# A nanobody against a bacterial SPOR domain-containing protein, round by round

The binder covered a patch of a bacterial SPOR domain-containing protein where helix, strands and loops meet. Aromatic and aliphatic side chains lay there among charged ones.

Target sequence: MPDTSKIINGKKFMWDFVIYESKKEAQDLMQKFKDDGFEVELIEEENKYLLYTRRVVTEIVVEGEAPV

Starting binder, a 120-residue nanobody (VHH): DVQLVESGGGLVQPGGSLRLSCAASGDILVPYPFGWYRQAPGKQRELVATITLYGIANYADSVKGRFTISRDNAKNTVYLQMNSLRPEDTAVYYCNAHIFTGPDELEEYWGQGTLVTVSS

Numbering runs sequentially along each chain and follows no antibody scheme. All structures and binding effects here were computed, and none was measured. Each round was compared with the template, the best design up to that point.

## Round 1: Tyr54→Leu/Phe100→Asp

In CDR2, binder Tyr54 lay against the target's helical Leu29, Lys32, Phe33 and Asp36, and hydrogen-bonded to Asp36. In CDR3, Phe100 contacted target Lys12, Phe13, Met14, Arg54 and Val56, with a backbone hydrogen bond to Val57.

With the template as the baseline, the pair lowered predicted affinity. The variant could not be placed reliably on the target. Removing two well-connected rings probably cost too much packing, though their shares could not be separated. The template stayed.

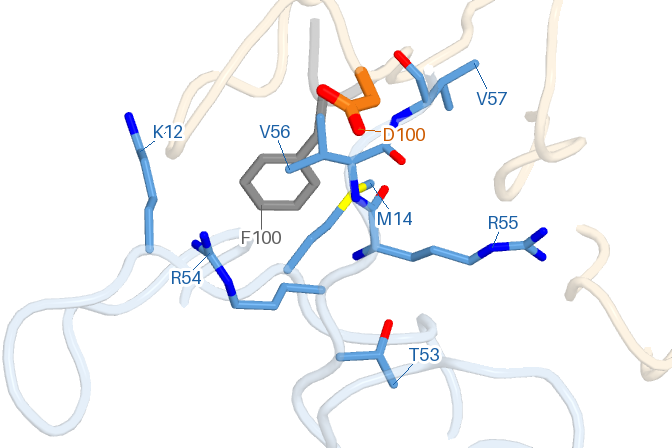
Phe100→Asp, laid onto the earlier pose near target Lys12, Met14 and Arg54, with the old side chain gray, the new one orange and target residues blue. Here and below, any dashes link polar atoms that lie close in one sampled model; the description keeps to bonds found in a majority of the models.

## Round 2: Thr101→Arg

Binder Thr101, in CDR3, only grazed target Val56.

Taken alone, the variant was predicted to bind about as tightly as the template. The arginine reached target Glu59, but without a salt bridge, and such a peripheral contact was presumably worth little. It was not kept.

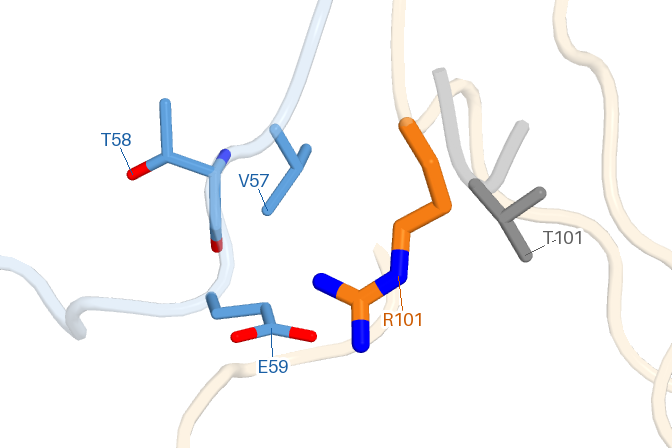
Thr101→Arg beside target Val57, Thr58 and Glu59.

## Round 3: Leu29→Pro/Tyr54→Arg

Binder Leu29, in CDR1, brushed target Val57, while Tyr54 sat on the target helix.

Were the binder to take on both substitutions, the expected result would be a loss of binding. No dependable binding position emerged. Proline may have distorted CDR1, or flexible arginine may have been a poor stand-in for a flat ring. Both were dropped.

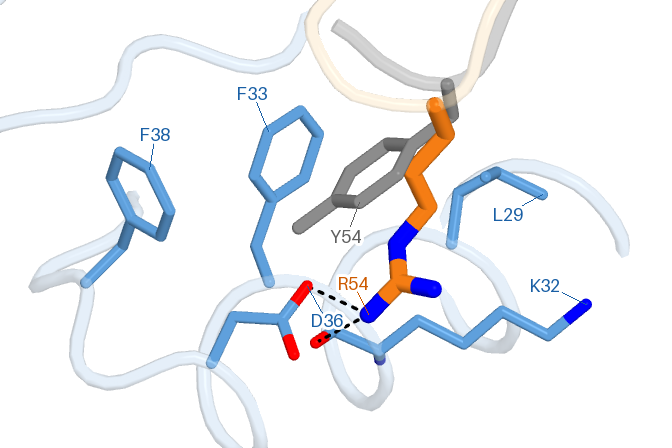
Tyr54→Arg with target Leu29, Lys32, Phe33 and Asp36.

## Round 4: Gly102→Ser

Binder Gly102, in CDR3, made only glancing contact with target Val56.

Predicted affinity stayed about the same. The serine found no lasting partner, and binder Ile99 came off target Val57, suggesting that neither contact mattered much. Glycine remained.

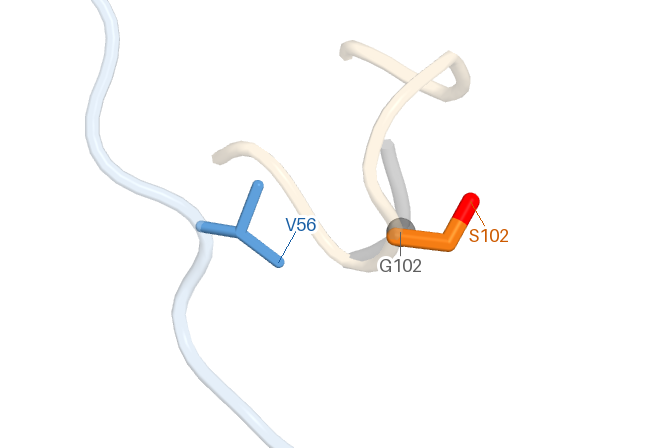
Gly102→Ser near target Val56.

## Round 5: Tyr32→Leu/Thr52→Ser

Binder Tyr32, in CDR1, rested on target Met14 and Phe38 and hydrogen-bonded to the Arg55 backbone. Thr52, in CDR2, skimmed target Asp16 and Val18.

Taken as a pair, the substitutions appeared to favor binding in the model, and the variant became the template. Leu32 kept the packing without the hydrogen bond, and Ser52 remained marginal. Binder Leu29 gained target Val57, Val30 gained Phe38, and Asn58 hydrogen-bonded to the Phe17 backbone.

Binder Tyr54 lost its packing against Asp36, while Ile99 and the Phe100 backbone let go of Val57. The smaller side chains may have let CDR1 settle closer, but neither could be credited individually.

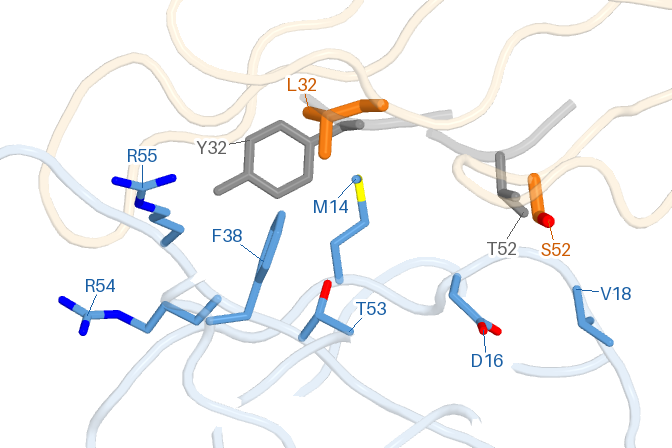
Tyr32→Leu/Thr52→Ser with target Met14, Asp16, Val18, Phe38 and Arg55.

## Round 6: Ser52→Ala/Glu105→Thr

Binder Ser52 lightly touched target Asp16 and Val18. Glu105, in CDR3, had no consistent partner.

Here is what the pair did: it raised predicted affinity, and both substitutions were carried forward. Ala52 only grazed target Val18, and Thr105 only Met14, but the binder shifted. Its Leu29 moved from target Val57 to Arg55, Leu53 gained Phe33, and His98 gained Phe17, while Leu32 left Met14 and Pro33 left Asp16.

The benefit plausibly came from this reseating against aromatic residues, since the new side chains' own contacts did not explain it.

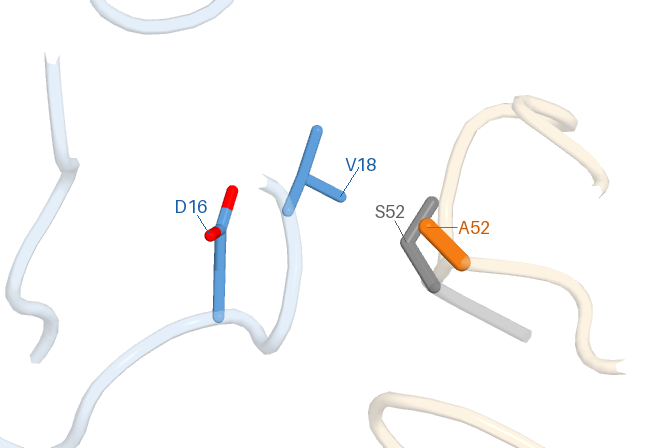
Ser52→Ala beside target Asp16 and Val18.

## Round 7: Phe100→Tyr

Binder Phe100 now nestled among target Met14, Phe38, Arg54 and Arg55.

Against the template, the substitution lowered computed affinity. Tyrosine hydrogen-bonded to target Thr53 and its backbone but lost Arg54. Binder Pro103 gained Val57 yet gave up its backbone hydrogen bond with Arg55, and Leu29 lost Arg55 too. Accommodating the hydroxyl apparently disturbed more than the new bonds repaid, so phenylalanine stayed.

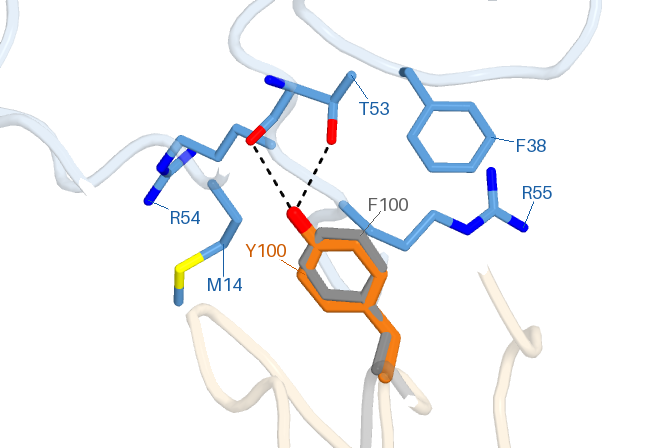
Phe100→Tyr among target Met14, Phe38, Thr53, Arg54 and Arg55.

## Round 8: Ile28→Met/Tyr54→Gln

Binder Ile28, in CDR1, no longer held any regular contact. Tyr54 covered target Leu29, Lys32, Phe33 and Asp36, hydrogen-bonding to Asp36 and the Lys32 backbone.

By prediction, this variant might well bind far less tightly than the template, and it was set aside. Met28 found no partner. Gln54 kept Leu29, Phe33 and the bond to Asp36, but lost Lys32 entirely. Reduced coverage of the helix was the likelier cause, although the pair could not establish that.

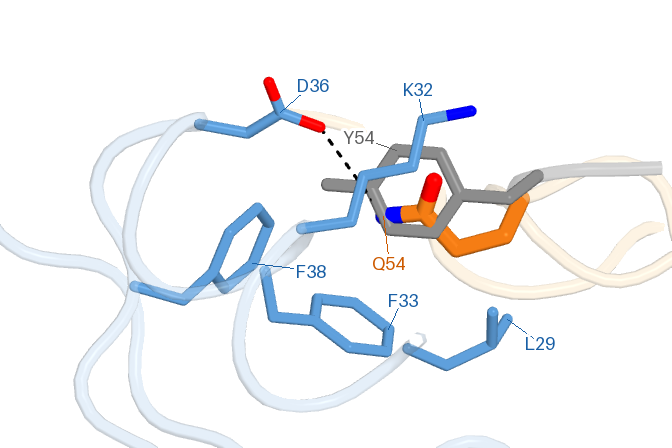
Tyr54→Gln against target Leu29, Lys32, Phe33 and Asp36.

## Round 9: Leu53→Gly/Tyr54→Ile

Binder Leu53, in CDR2, leaned on target Phe33 and Phe38, next to the helix contacts of Tyr54.

Were both substitutions adopted, the modelled result would be a large loss of binding. The variant had no trustworthy docked position. Glycine removed one side chain and isoleucine offered neither ring nor hydroxyl, which probably stripped CDR2 of its grip. Neither was kept.

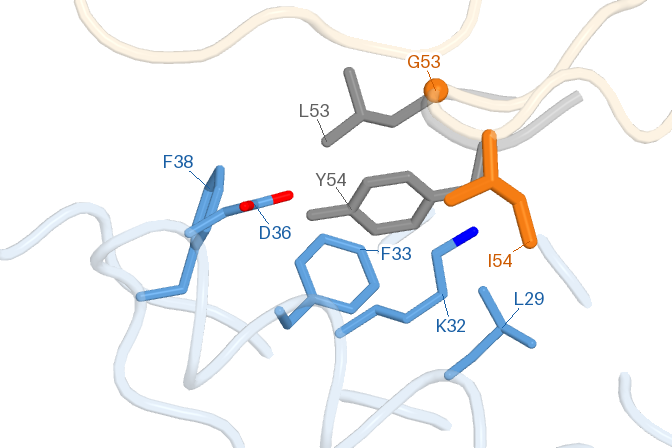
Leu53→Gly/Tyr54→Ile, laid onto the earlier pose by target Leu29, Lys32, Phe33, Asp36 and Phe38.

## Round 10: Tyr54→Gln

This time binder Tyr54, with its helix packing and hydrogen bonds to target Lys32 and Asp36, was replaced alone.

Predicted affinity went down sharply, and tyrosine stayed. Glutamine still touched target Leu29 and Phe33 but hydrogen-bonded to Asp16, leaving Lys32 and Asp36. Binder Pro103 picked up Val57.

This substitution was thus enough for a loss like that of round 8. Glutamine made a hydrogen bond in both rounds, so what it lacked was probably the broad, rigid ring that held a hydroxyl in place along the helix.

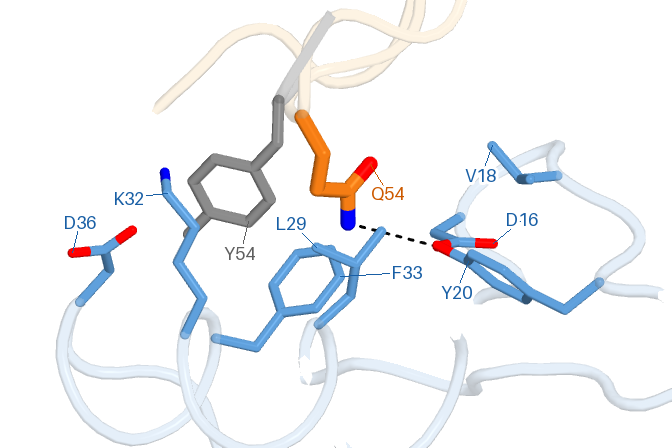
Tyr54→Gln with target Asp16, Leu29, Lys32, Phe33 and Asp36.

## Round 11: Leu29→Ile/Thr105→Tyr

Binder Leu29 lay against target Arg55 and Thr58, and Thr105 brushed Met14.

Taken together, the substitutions appeared to disfavor binding in the model. Ile29 kept only Arg55 and Tyr105 made no stable contact, though binder Pro103 gained Val57. Isoleucine branches nearer the backbone and may have lacked leucine's reach, but the tyrosine could also have contributed. The template was unchanged.

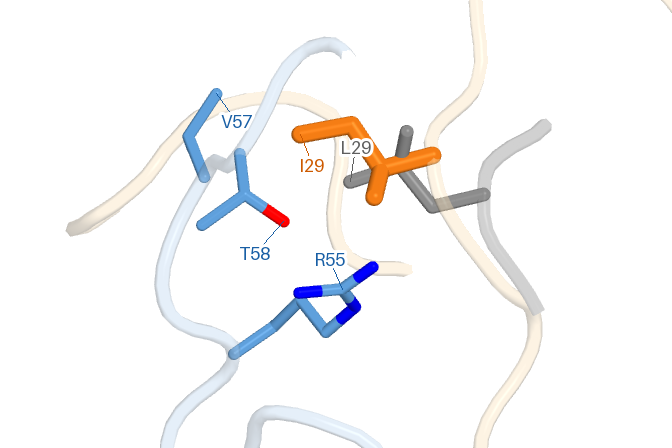
Leu29→Ile near target Arg55, Val57 and Thr58.

## Round 12: Val30→Asp/Leu53→Phe

Binder Val30, in CDR1, touched target Phe38 and Arg55, and Leu53 bridged Phe33 and Phe38.

The effect of this pair was a steep drop in computed affinity, and it was discarded. Asp30 formed a salt bridge with Arg55 but left Phe38, and Phe53 kept only Phe38. The binder shifted, bringing Pro33 onto target Met14 and His98 onto Thr4 and Met14.

Binder Phe100 lost Phe38 and Arg55, and Pro103 lost its backbone bond to Arg55. Added charge, added bulk or both probably disrupted the nonpolar cluster around Phe38.

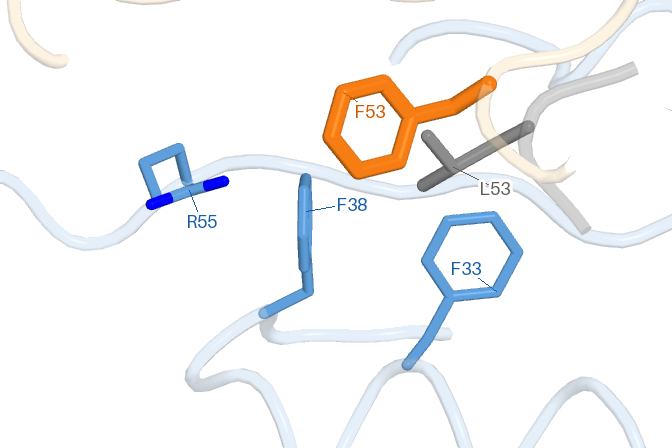
Leu53→Phe with target Phe33, Phe38 and Arg55.

## Round 13: Pro33→Leu

Binder Pro33, in CDR1, rested on target Phe17.

With the template as the baseline, the substitution raised predicted affinity, making this the new template. Leucine kept Phe17, while neighboring binder Leu32 traded target Phe38 for Asp16 and Phe17, and Leu29 regained Val57. A longer nonpolar side chain, with a backbone freed from proline's ring, may have let CDR1 wrap Phe17 more closely.

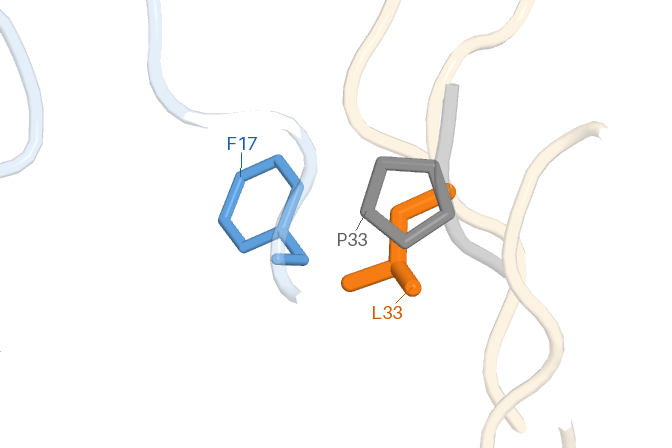
Pro33→Leu against target Phe17.

## Round 14: Pro103→Glu

Binder Pro103, in CDR3, made a backbone-to-backbone hydrogen bond with target Arg55 and touched Val57.

The variant was expected to bind about as tightly as the template. Glutamate retained both interactions and added a salt bridge to Arg54, packing on Arg55 and Val56, and a hydrogen bond to the Val57 backbone. The costs of desolvating a charge and loosening the loop may have cancelled these gains. Proline stayed.

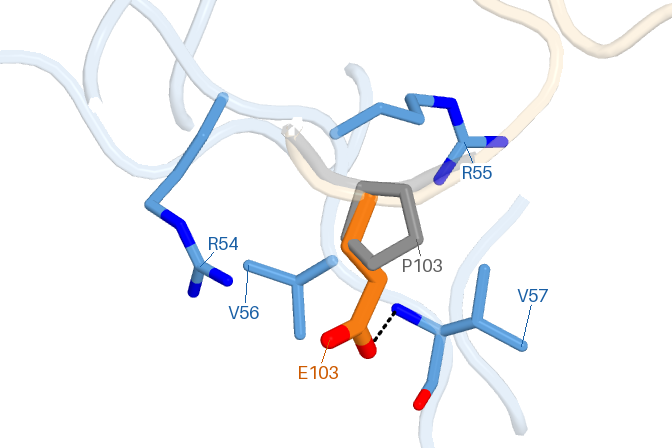
Pro103→Glu alongside target Arg54, Arg55, Val56 and Val57.

## Round 15: Leu106→Ile

Binder Leu106, in CDR3, spanned target Met14 and Phe17.

Were the binder to take on isoleucine here, the prediction would be weaker binding. Ile106 reached only Met14, while binder Leu29 lost target Val57 and Phe100 lost Arg54. The two side chains are the same size, so shape was the likely issue. Leucine was retained.

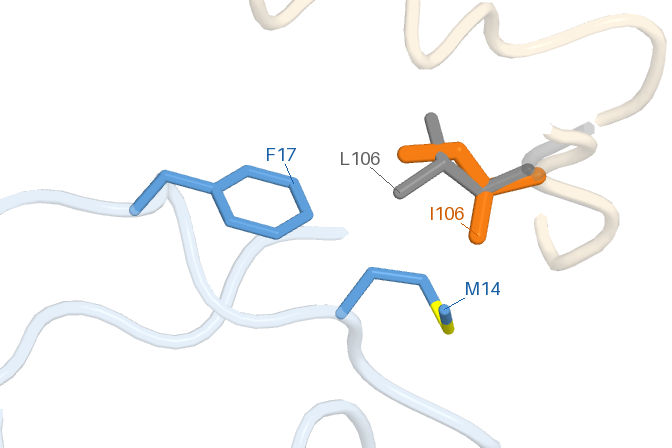
Leu106→Ile with target Met14 and Phe17.

## Round 16: His98→Tyr/Leu106→Tyr

Binder His98, in CDR3, sat against target Phe17, which Leu106 also touched along with Met14.

Predicted affinity fell steeply, and the template stood. Tyr98 kept Phe17, but Tyr106 held only Met14, and binder Leu29 came off target Val57. The loss of Phe17 at position 106 echoed round 15, and two larger rings may also have crowded the site. Their separate effects were unresolved.

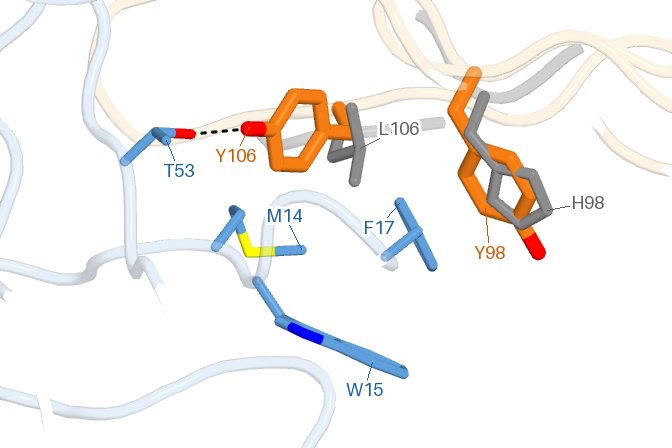
His98→Tyr/Leu106→Tyr near target Met14, Trp15, Phe17 and Thr53.

## Round 17: Leu32→Tyr/Leu53→Tyr

Binder Leu32 contacted target Asp16, Phe17 and Phe33, and Leu53 contacted Phe33 and Phe38.

As a pair, these appeared to disfavor binding strongly in the model, and they were not adopted. Both tyrosines kept the old partners. Tyr32 added target Trp15 and hydrogen bonds to Thr53 and the Met14 and Asp16 backbones, while binder Tyr54 gained one to the Phe33 backbone. The contacts did not explain the loss, though strain or buried polar groups might.

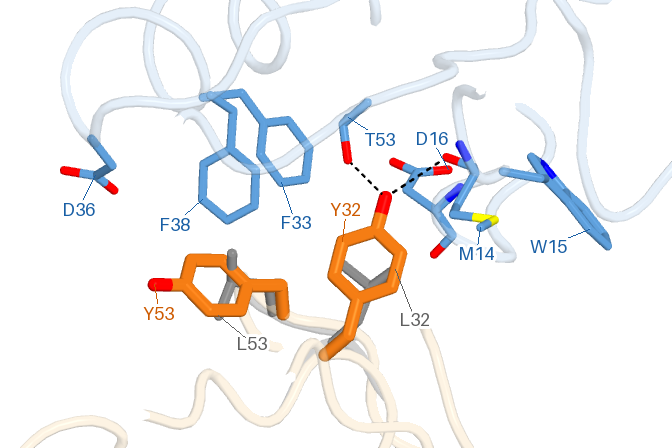
Leu32→Tyr/Leu53→Tyr among target Met14, Trp15, Asp16, Phe33, Phe38 and Thr53.

## Round 18: Phe100→Trp

Binder Phe100 occupied its site between target Met14, Phe38, Arg54 and Arg55.

The substitution lowered modelled affinity and was not kept. Tryptophan reached target Thr53 but lost Arg54, and binder Val30 came away from Phe38. As with tyrosine, a side chain larger than phenylalanine seemed to unsettle its neighbors.

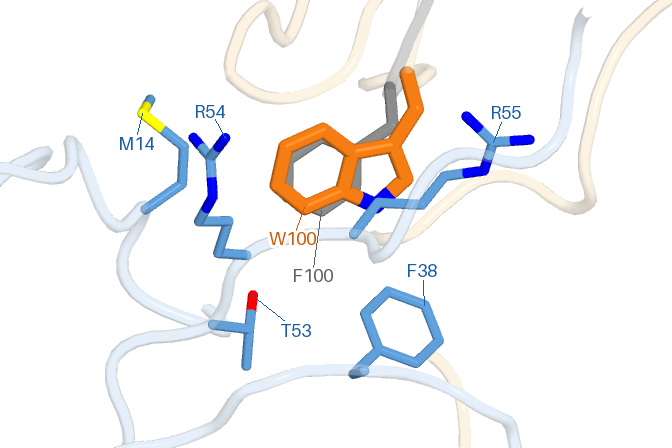
Phe100→Trp among target Met14, Phe38, Thr53, Arg54 and Arg55.

## The resulting design

The best design was the template from round 13, carrying Tyr32→Leu/Pro33→Leu/Thr52→Ala/Glu105→Thr. It was predicted to bind far better than the start, with a confidently modelled interface.

Final sequence: DVQLVESGGGLVQPGGSLRLSCAASGDILVPLLFGWYRQAPGKQRELVATIALYGIANYADSVKGRFTISRDNAKNTVYLQMNSLRPEDTAVYYCNAHIFTGPDTLEEYWGQGTLVTVSS

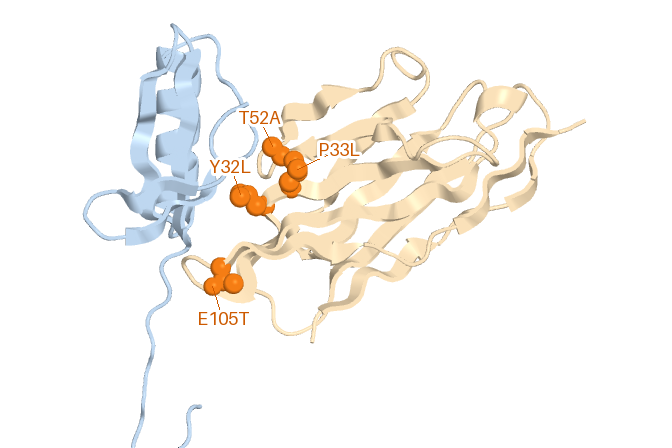
The final complex, with the target pale blue, the binder pale orange and side chains that differ from the start as orange spheres.

## What this target wants from a binder

The predictions favored close nonpolar packing on target Met14, Phe17, Phe33 and Phe38. Binder position 54 was best served by tyrosine, lying along the helix and hydrogen-bonding to target Asp36 and the Lys32 backbone. Position 100 preferred phenylalanine to either larger aromatic. Around target Phe17, single substitutions supported leucine at binder positions 33 and 106.

Binder Leu29, Val30, Leu32, Leu53 and His98 added further packing, and the small residues at 52 and 105 belonged to a favorable pair. All of these were tested only in combinations. Positions 101 to 103 tolerated the changes tried, with the backbone bond from 103 to target Arg55 preserved by both proline and glutamate.

The predictions argued against removing the ring at 54, enlarging 100 or branching 106 near the backbone. Pairs that put aromatics in place of the packed leucines also fared badly. Extra hydrogen bonds and salt bridges did not by themselves bring a predicted gain, and were not worth disturbing the nonpolar fit.